A tyrosine at the start of a helix is the landmark of this site, which continues along that helix to an arginine and across to a second helix bearing glutamates. The target is interleukin-1 receptor-associated kinase-a from Plakobranchidae, possibly just one domain of it, and the binder is a nanobody. All structures and binding outcomes here are computed predictions, with nothing measured.

Target sequence: MYSLNKGKTMSSSQWGSLSSGSKTKAKDSIANKSLCEIDYSVTLALIRNMDCDNGWIELASKCQYIAQQIFRLKEMRYKPNGSPTDTLLWELGCEGYKVKDLYEKLKEIRRLREVEILEEYGNVSDF

Starting nanobody: EVQLQASGGGFVQPGGSLRLSCAASGSPFRFLDMGWFRQAPGKEREFVSAISSGDDGTSYYADSVKGRFTISRDNSKNTVYLQMNSLRAEDTATYYCAPTLNIGSGRPAAYWGQGTQVTVSS

Predicted starting complex, target first:
Amino acid sequence: MYSLNKGKTMSSSQWGSLSSGSKTKAKDSIANKSLCEIDYSVTLALIRNMDCDNGWIELASKCQYIAQQIFRLKEMRYKPNGSPTDTLLWELGCEGYKVKDLYEKLKEIRRLREVEILEEYGNVSDF
Amino acid sequence: EVQLQASGGGFVQPGGSLRLSCAASGSPFRFLDMGWFRQAPGKEREFVSAISSGDDGTSYYADSVKGRFTISRDNSKNTVYLQMNSLRAEDTATYYCAPTLNIGSGRPAAYWGQGTQVTVSS
């Protein structure tokens, strides 16, 4: 049995250009930003180690992914420019995860480098 | 988005030296692997050098520049440098900096800033 979440699809255009109108005071907190909307440079920093050391597996488990879903994500590393971590972050964002939710999960699995990345990206007091 | 500003290019005679700088803003710079790439007119862009974000700051070089160029970074200034010594006419190109996807492979990420022109001529 499969479960298809029919949520919004993000435009194929540039993420940065689409976010120009999202800087309202109430919504400008990085901690409340969807994982689908984080800066590409932050994504690059997060995936660097987590793809190599398989840290995304523990993250996925903490986010209630089951073995079949983890296996599917692992297959992404065999695609051109594929990344299990990038795919996981995108899927979590589509399910409503915010940067603050990722921050808490990374702390739970003791991914201190990735926690520091988010702390430099956002405001620590907002987490 | 990260913004990259490459600078330090110019005219230099063969055997001379130049130091390129690439300042990054709006990025978790110290966590990014960074690279230098160059493109001569009518040619494909090619890998020059890269430096790891890891604890040891491991450096990588294309064979054509090994021993002559030195990459370094200063995370307090969000800046990567390329010291170019013993310059040759074939080093003439526009030089670009970018984050790299796989540091050992020399592949750039999609980010590109403005380049800086290096011209080596007698």

Numbering runs sequentially along each chain, without an antibody scheme. The landmark is target Y40, and the starting model places binder Y111 against it. In CDR1, binder L32 rests on target L44 and A45, D33 forms a salt bridge with target R48, and R30 pairs with target E116 and E120. Each step mutates the current lead, initially this design, and is judged against it.

Owing to L32E in CDR1, the complex is predicted to weaken greatly. The leucine covers target L44 and A45, whereas the glutamate variant cannot be placed reliably on the target. A charge probably sits badly on this nonpolar patch, though size and shape may matter too. L32 stays.

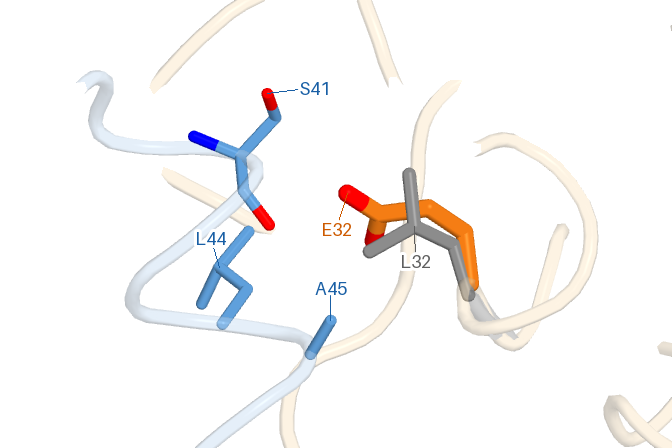
L32E is laid onto the earlier pose near target S41, L44 and A45, with the old side chain gray, the new one orange and target residues blue. These views use one predicted model apiece and draw its polar contacts as dashes; the text counts only contacts that most of the models share.

Set P28I, also in CDR1, against the current lead, and the predicted advantage goes to the variant. Proline touches target S41 and V42; isoleucine keeps both and reaches E120 and Y121. The binder shifts, and its framework E1 gains hydrogen bonds to target S41. The branched hydrophobic side chain plausibly fills the space between the helices better. P28I is carried forward.

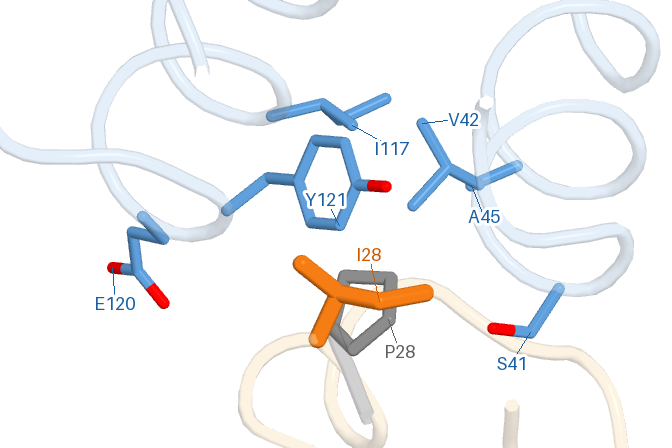
P28I is shown with target S41, V42, E120 and Y121.

Following A110L in CDR3, the nanobody is expected to bind about as strongly as before. Alanine only grazes target Y40, while leucine settles against it, and binder L101 gains contact with target L44. More contact need not mean better binding, and the mutation is dropped.

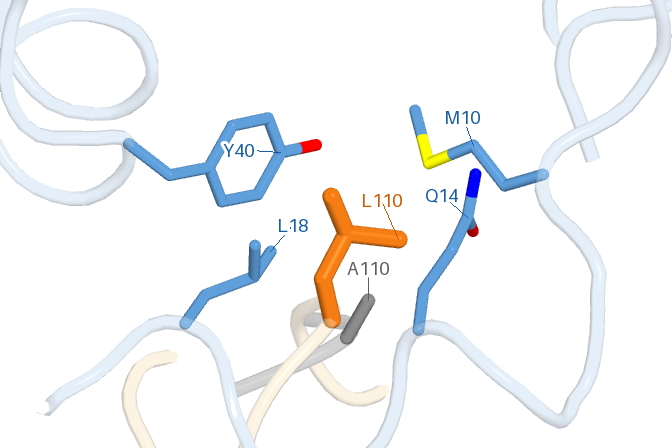
A110L is shown in the new pose with target M10, Q14, L18 and Y40.

The predicted effect of L32H on binding is a large reduction. In the current lead, this CDR1 leucine lies against target S41 and A45; with histidine, no dependable pose emerges. Since a polar ring fares as poorly as a carboxylate, the spot seems to prefer an aliphatic side chain. L32 is retained.

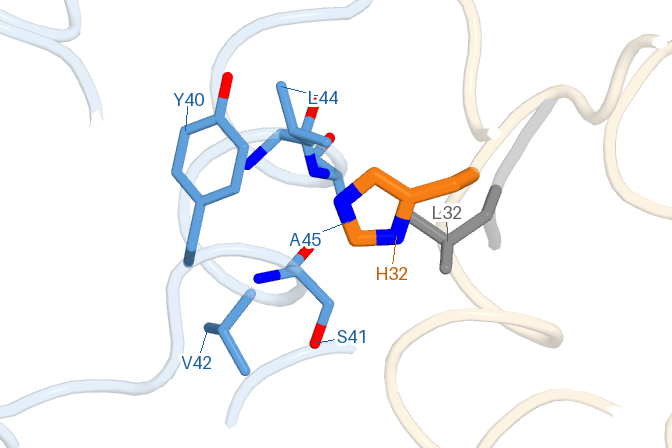
L32H is laid onto the earlier pose near target S41, L44 and A45.

The S52Q/A109L/A110M variant, modelled with the target, seems no different as a binder. In CDR2, glutamine merely brushes target R48, to which serine was hydrogen-bonded. In CDR3, L109 adds target Y40 to the alanine's L44 contact, while M110 has no lasting partner. As the pose moves, binder L101 gains target L44, but S53 loses its bond to R48 and Y111 leaves Y40. Gains and losses may cancel, and the current lead stands.

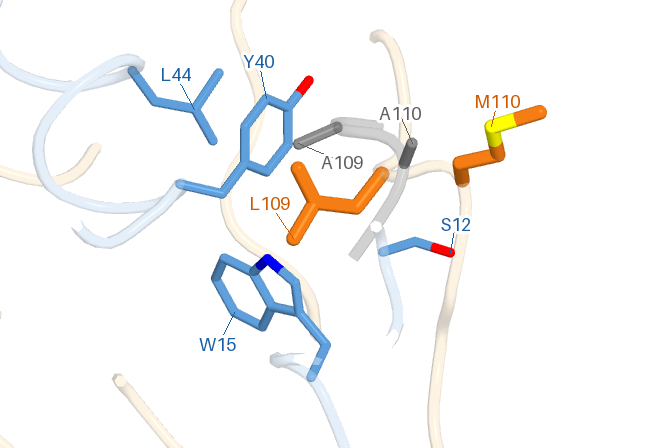
The A109L/A110M portion is shown in the new pose with target S12, W15, Y40 and L44.

With F31Y in CDR1, the modelled complex weakens. Both rings lie against target R113, E116, I117 and E120, with a backbone hydrogen bond to R113, and binder A110 even gains contact with target Y40. The contacts do not explain the loss, although partly burying the added hydroxyl could be costly. F31 stays.

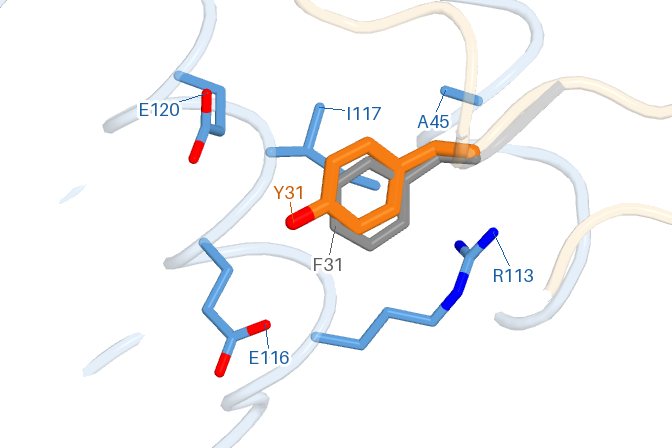
F31Y is shown in the new pose with target R113, E116, I117 and E120.

Between Y111L and the current lead, predicted binding favors the variant. At this stage the CDR3 tyrosine touches only target Y40, whereas leucine touches S41 as well. A smaller aliphatic side chain may fit the start of the helix more snugly. Y111L joins the current lead.

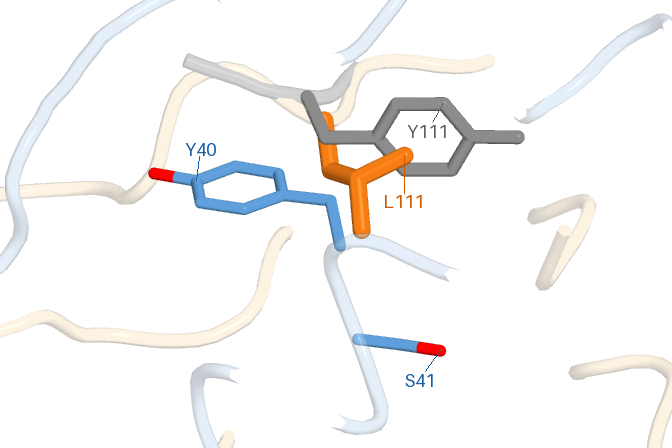
Y111L is shown in the new pose with target Y40 and S41.

After P108K in CDR3, computed binding is about as strong as before. Neither proline nor lysine holds a steady contact with the target. The pose does change, bringing binder L101 against target L44 and I47 and giving binder I103 a backbone hydrogen bond to target Y40. This brings no net benefit, so the variant is set aside.

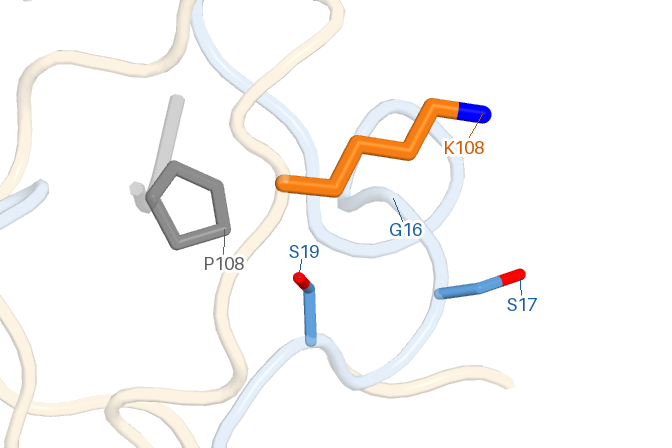
P108K is shown in the new pose with target G16, S17 and S19.

The effect of S27T/I28L/L101F on predicted binding is a reduction. In CDR1, threonine still touches target E120 but lacks the serine's hydrogen bond to its backbone, and leucine keeps V42 and E120 while losing S41 and Y121. In CDR3, L101 only skims target Y40 and L44, whereas F101 meets I47 and N81 in a shifted pose. The CDR1 losses are a plausible cause, but no mutation is isolated, and none is kept.

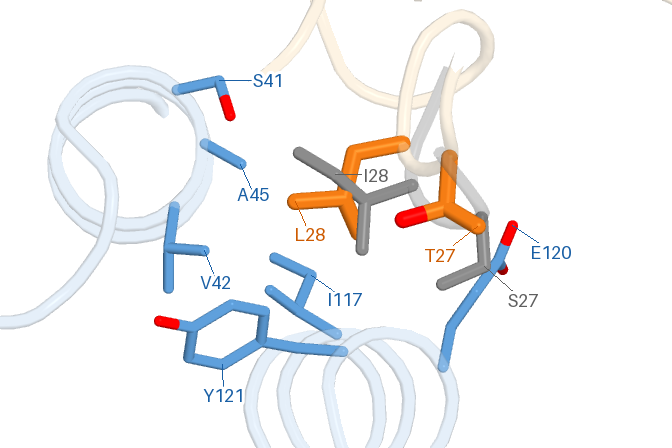
The S27T/I28L portion is shown with target S41, V42, E120 and Y121.

Modelled in the complex, the D33I variant appears to be a much weaker binder. Isoleucine at this CDR1 position still touches target R48 but cannot form the aspartate's salt bridge. Binder F31 also loses its backbone bond to target R113, and L32 loses A45, although binder S53 gains a bond to R113. The charge pair probably helps hold the whole loop in place. D33 stays.

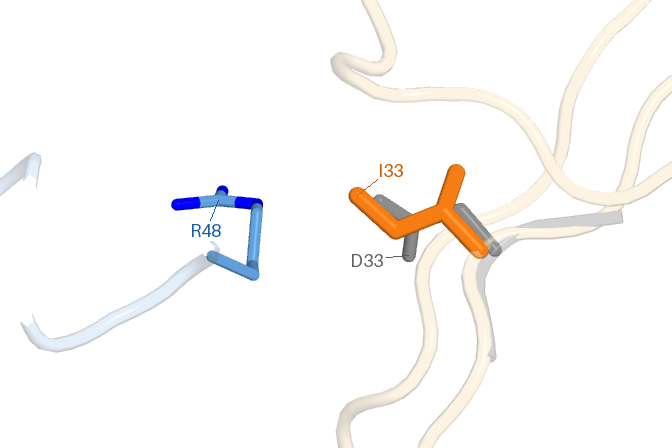
D33I is shown with target R48.

Owing to F31K/L32M/A110Y, the predicted complex weakens sharply. No trustworthy pose remains, so the new contacts are unknown. The mutations replace the CDR1 ring lying along target R113 and I117, the leucine on S41 and A45, and the CDR3 alanine near Y40. Earlier steps make positions 31 and 32 the likelier culprits, without settling the matter. The current lead is unchanged.

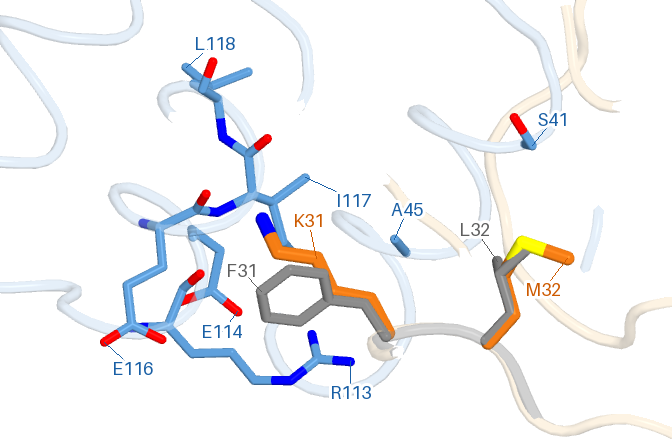
The F31K/L32M portion is laid onto the earlier pose near target S41, A45, R113 and I117.

Compare G104D/P108K/A110D, all in CDR3, with the current lead, and the variant has the predicted advantage. G104 and P108 have no steady partners, but D104 lies against target N81 with a backbone-to-backbone hydrogen bond, and K108 rests on Y40. D110, replacing the alanine that skims Y40, makes no stable contact. The pose shifts, and binder L101 and I103 gain the same contacts as with P108K alone.

Because that single mutation was neutral, one or both aspartates seem to contribute, perhaps by settling the loop against target N81. Their roles cannot be separated, and all three mutations are carried forward.

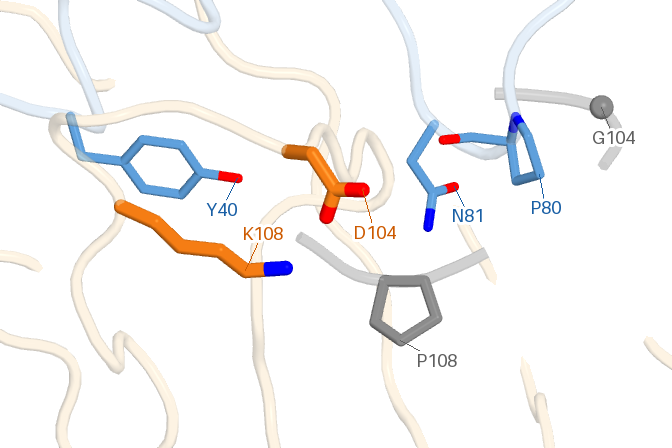
The G104D/P108K portion is shown in the new pose with target Y40, P80 and N81.

Following I103F in CDR3, the nanobody is predicted to bind more weakly. Isoleucine nestles among target Y40, L44, I47, S83 and D86, with a backbone bond to Y40; phenylalanine keeps only L44 and I47. The pose shifts, binder D104 and S105 lose their packing against target N81 and Y40, and binder R107 loses its bond to the target L35 backbone. The ring is probably too bulky for this pocket, so I103 stays.

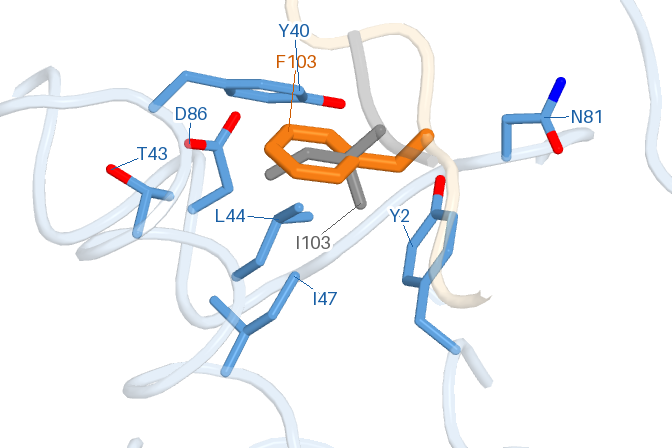
I103F is shown in the new pose with target Y40, L44, I47, N81 and D86.

The computed effect of D56L in CDR2 is neutral. The pose moves, but neither aspartate nor leucine engages the target steadily, so the added hydrophobic surface presumably has nothing to cover. D56 is kept.

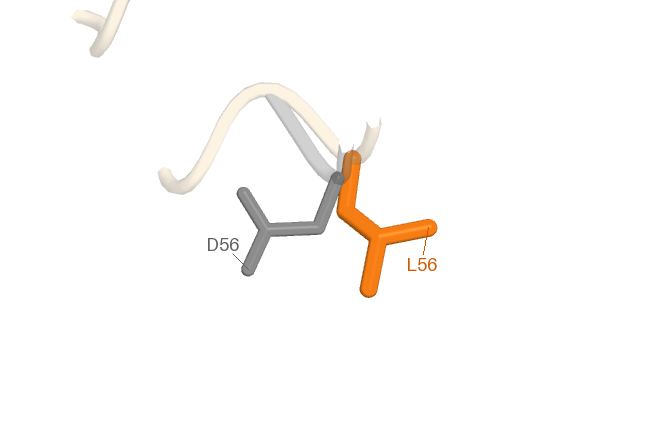
D56L is shown with no target residue close enough to draw.

The G106M variant looks no different as a binder in the model. This CDR3 glycine hardly reaches target W90, while methionine lies against it. Methionine generally suits aromatic rings, but the gain may be offset by losing glycine's backbone freedom. The mutation is not adopted.

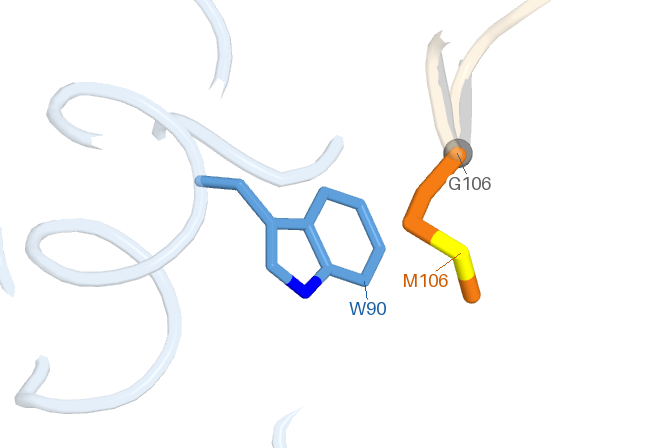
G106M is shown with target W90.

The best design overall is P28I/G104D/P108K/A110D/Y111L. It is predicted to bind far better than the starting nanobody, with a confidently modelled interface.

Final sequence: EVQLQASGGGFVQPGGSLRLSCAASGSIFRFLDMGWFRQAPGKEREFVSAISSGDDGTSYYADSVKGRFTISRDNSKNTVYLQMNSLRAEDTATYYCAPTLNIDSGRKADLWGQGTQVTVSS

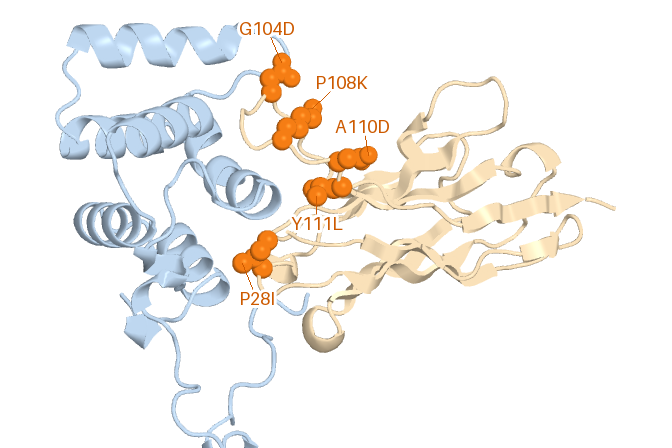
The final complex is shown with the target pale blue, the binder pale orange and the side chains that differ from the start as orange spheres.

For this target, the predictions favor well-fitted hydrophobic side chains supported by charge pairs. In CDR1, they favor isoleucine at 28 between target V42 and Y121, phenylalanine at 31 against I117, leucine at 32 over A45, and aspartate at 33 facing R48. Binder S52 and S53 also bond to that arginine, and R30 pairs with target E116 and E120, though these roles are not tested singly.

In CDR3, the predictions favor leucine at 111 beside target Y40, isoleucine at 103 among Y40, L44 and I47, and the D104/K108/D110 combination. In that arrangement the loop reaches target N81, and binder R107 forms a salt bridge with target D86. They argue against charged or polar replacements at binder position 32, a hydroxyl on the ring at 31, loss of the acid at 33, and an aromatic ring at 103. Extra hydrophobic bulk at 56, 106 or 110 brings no predicted gain.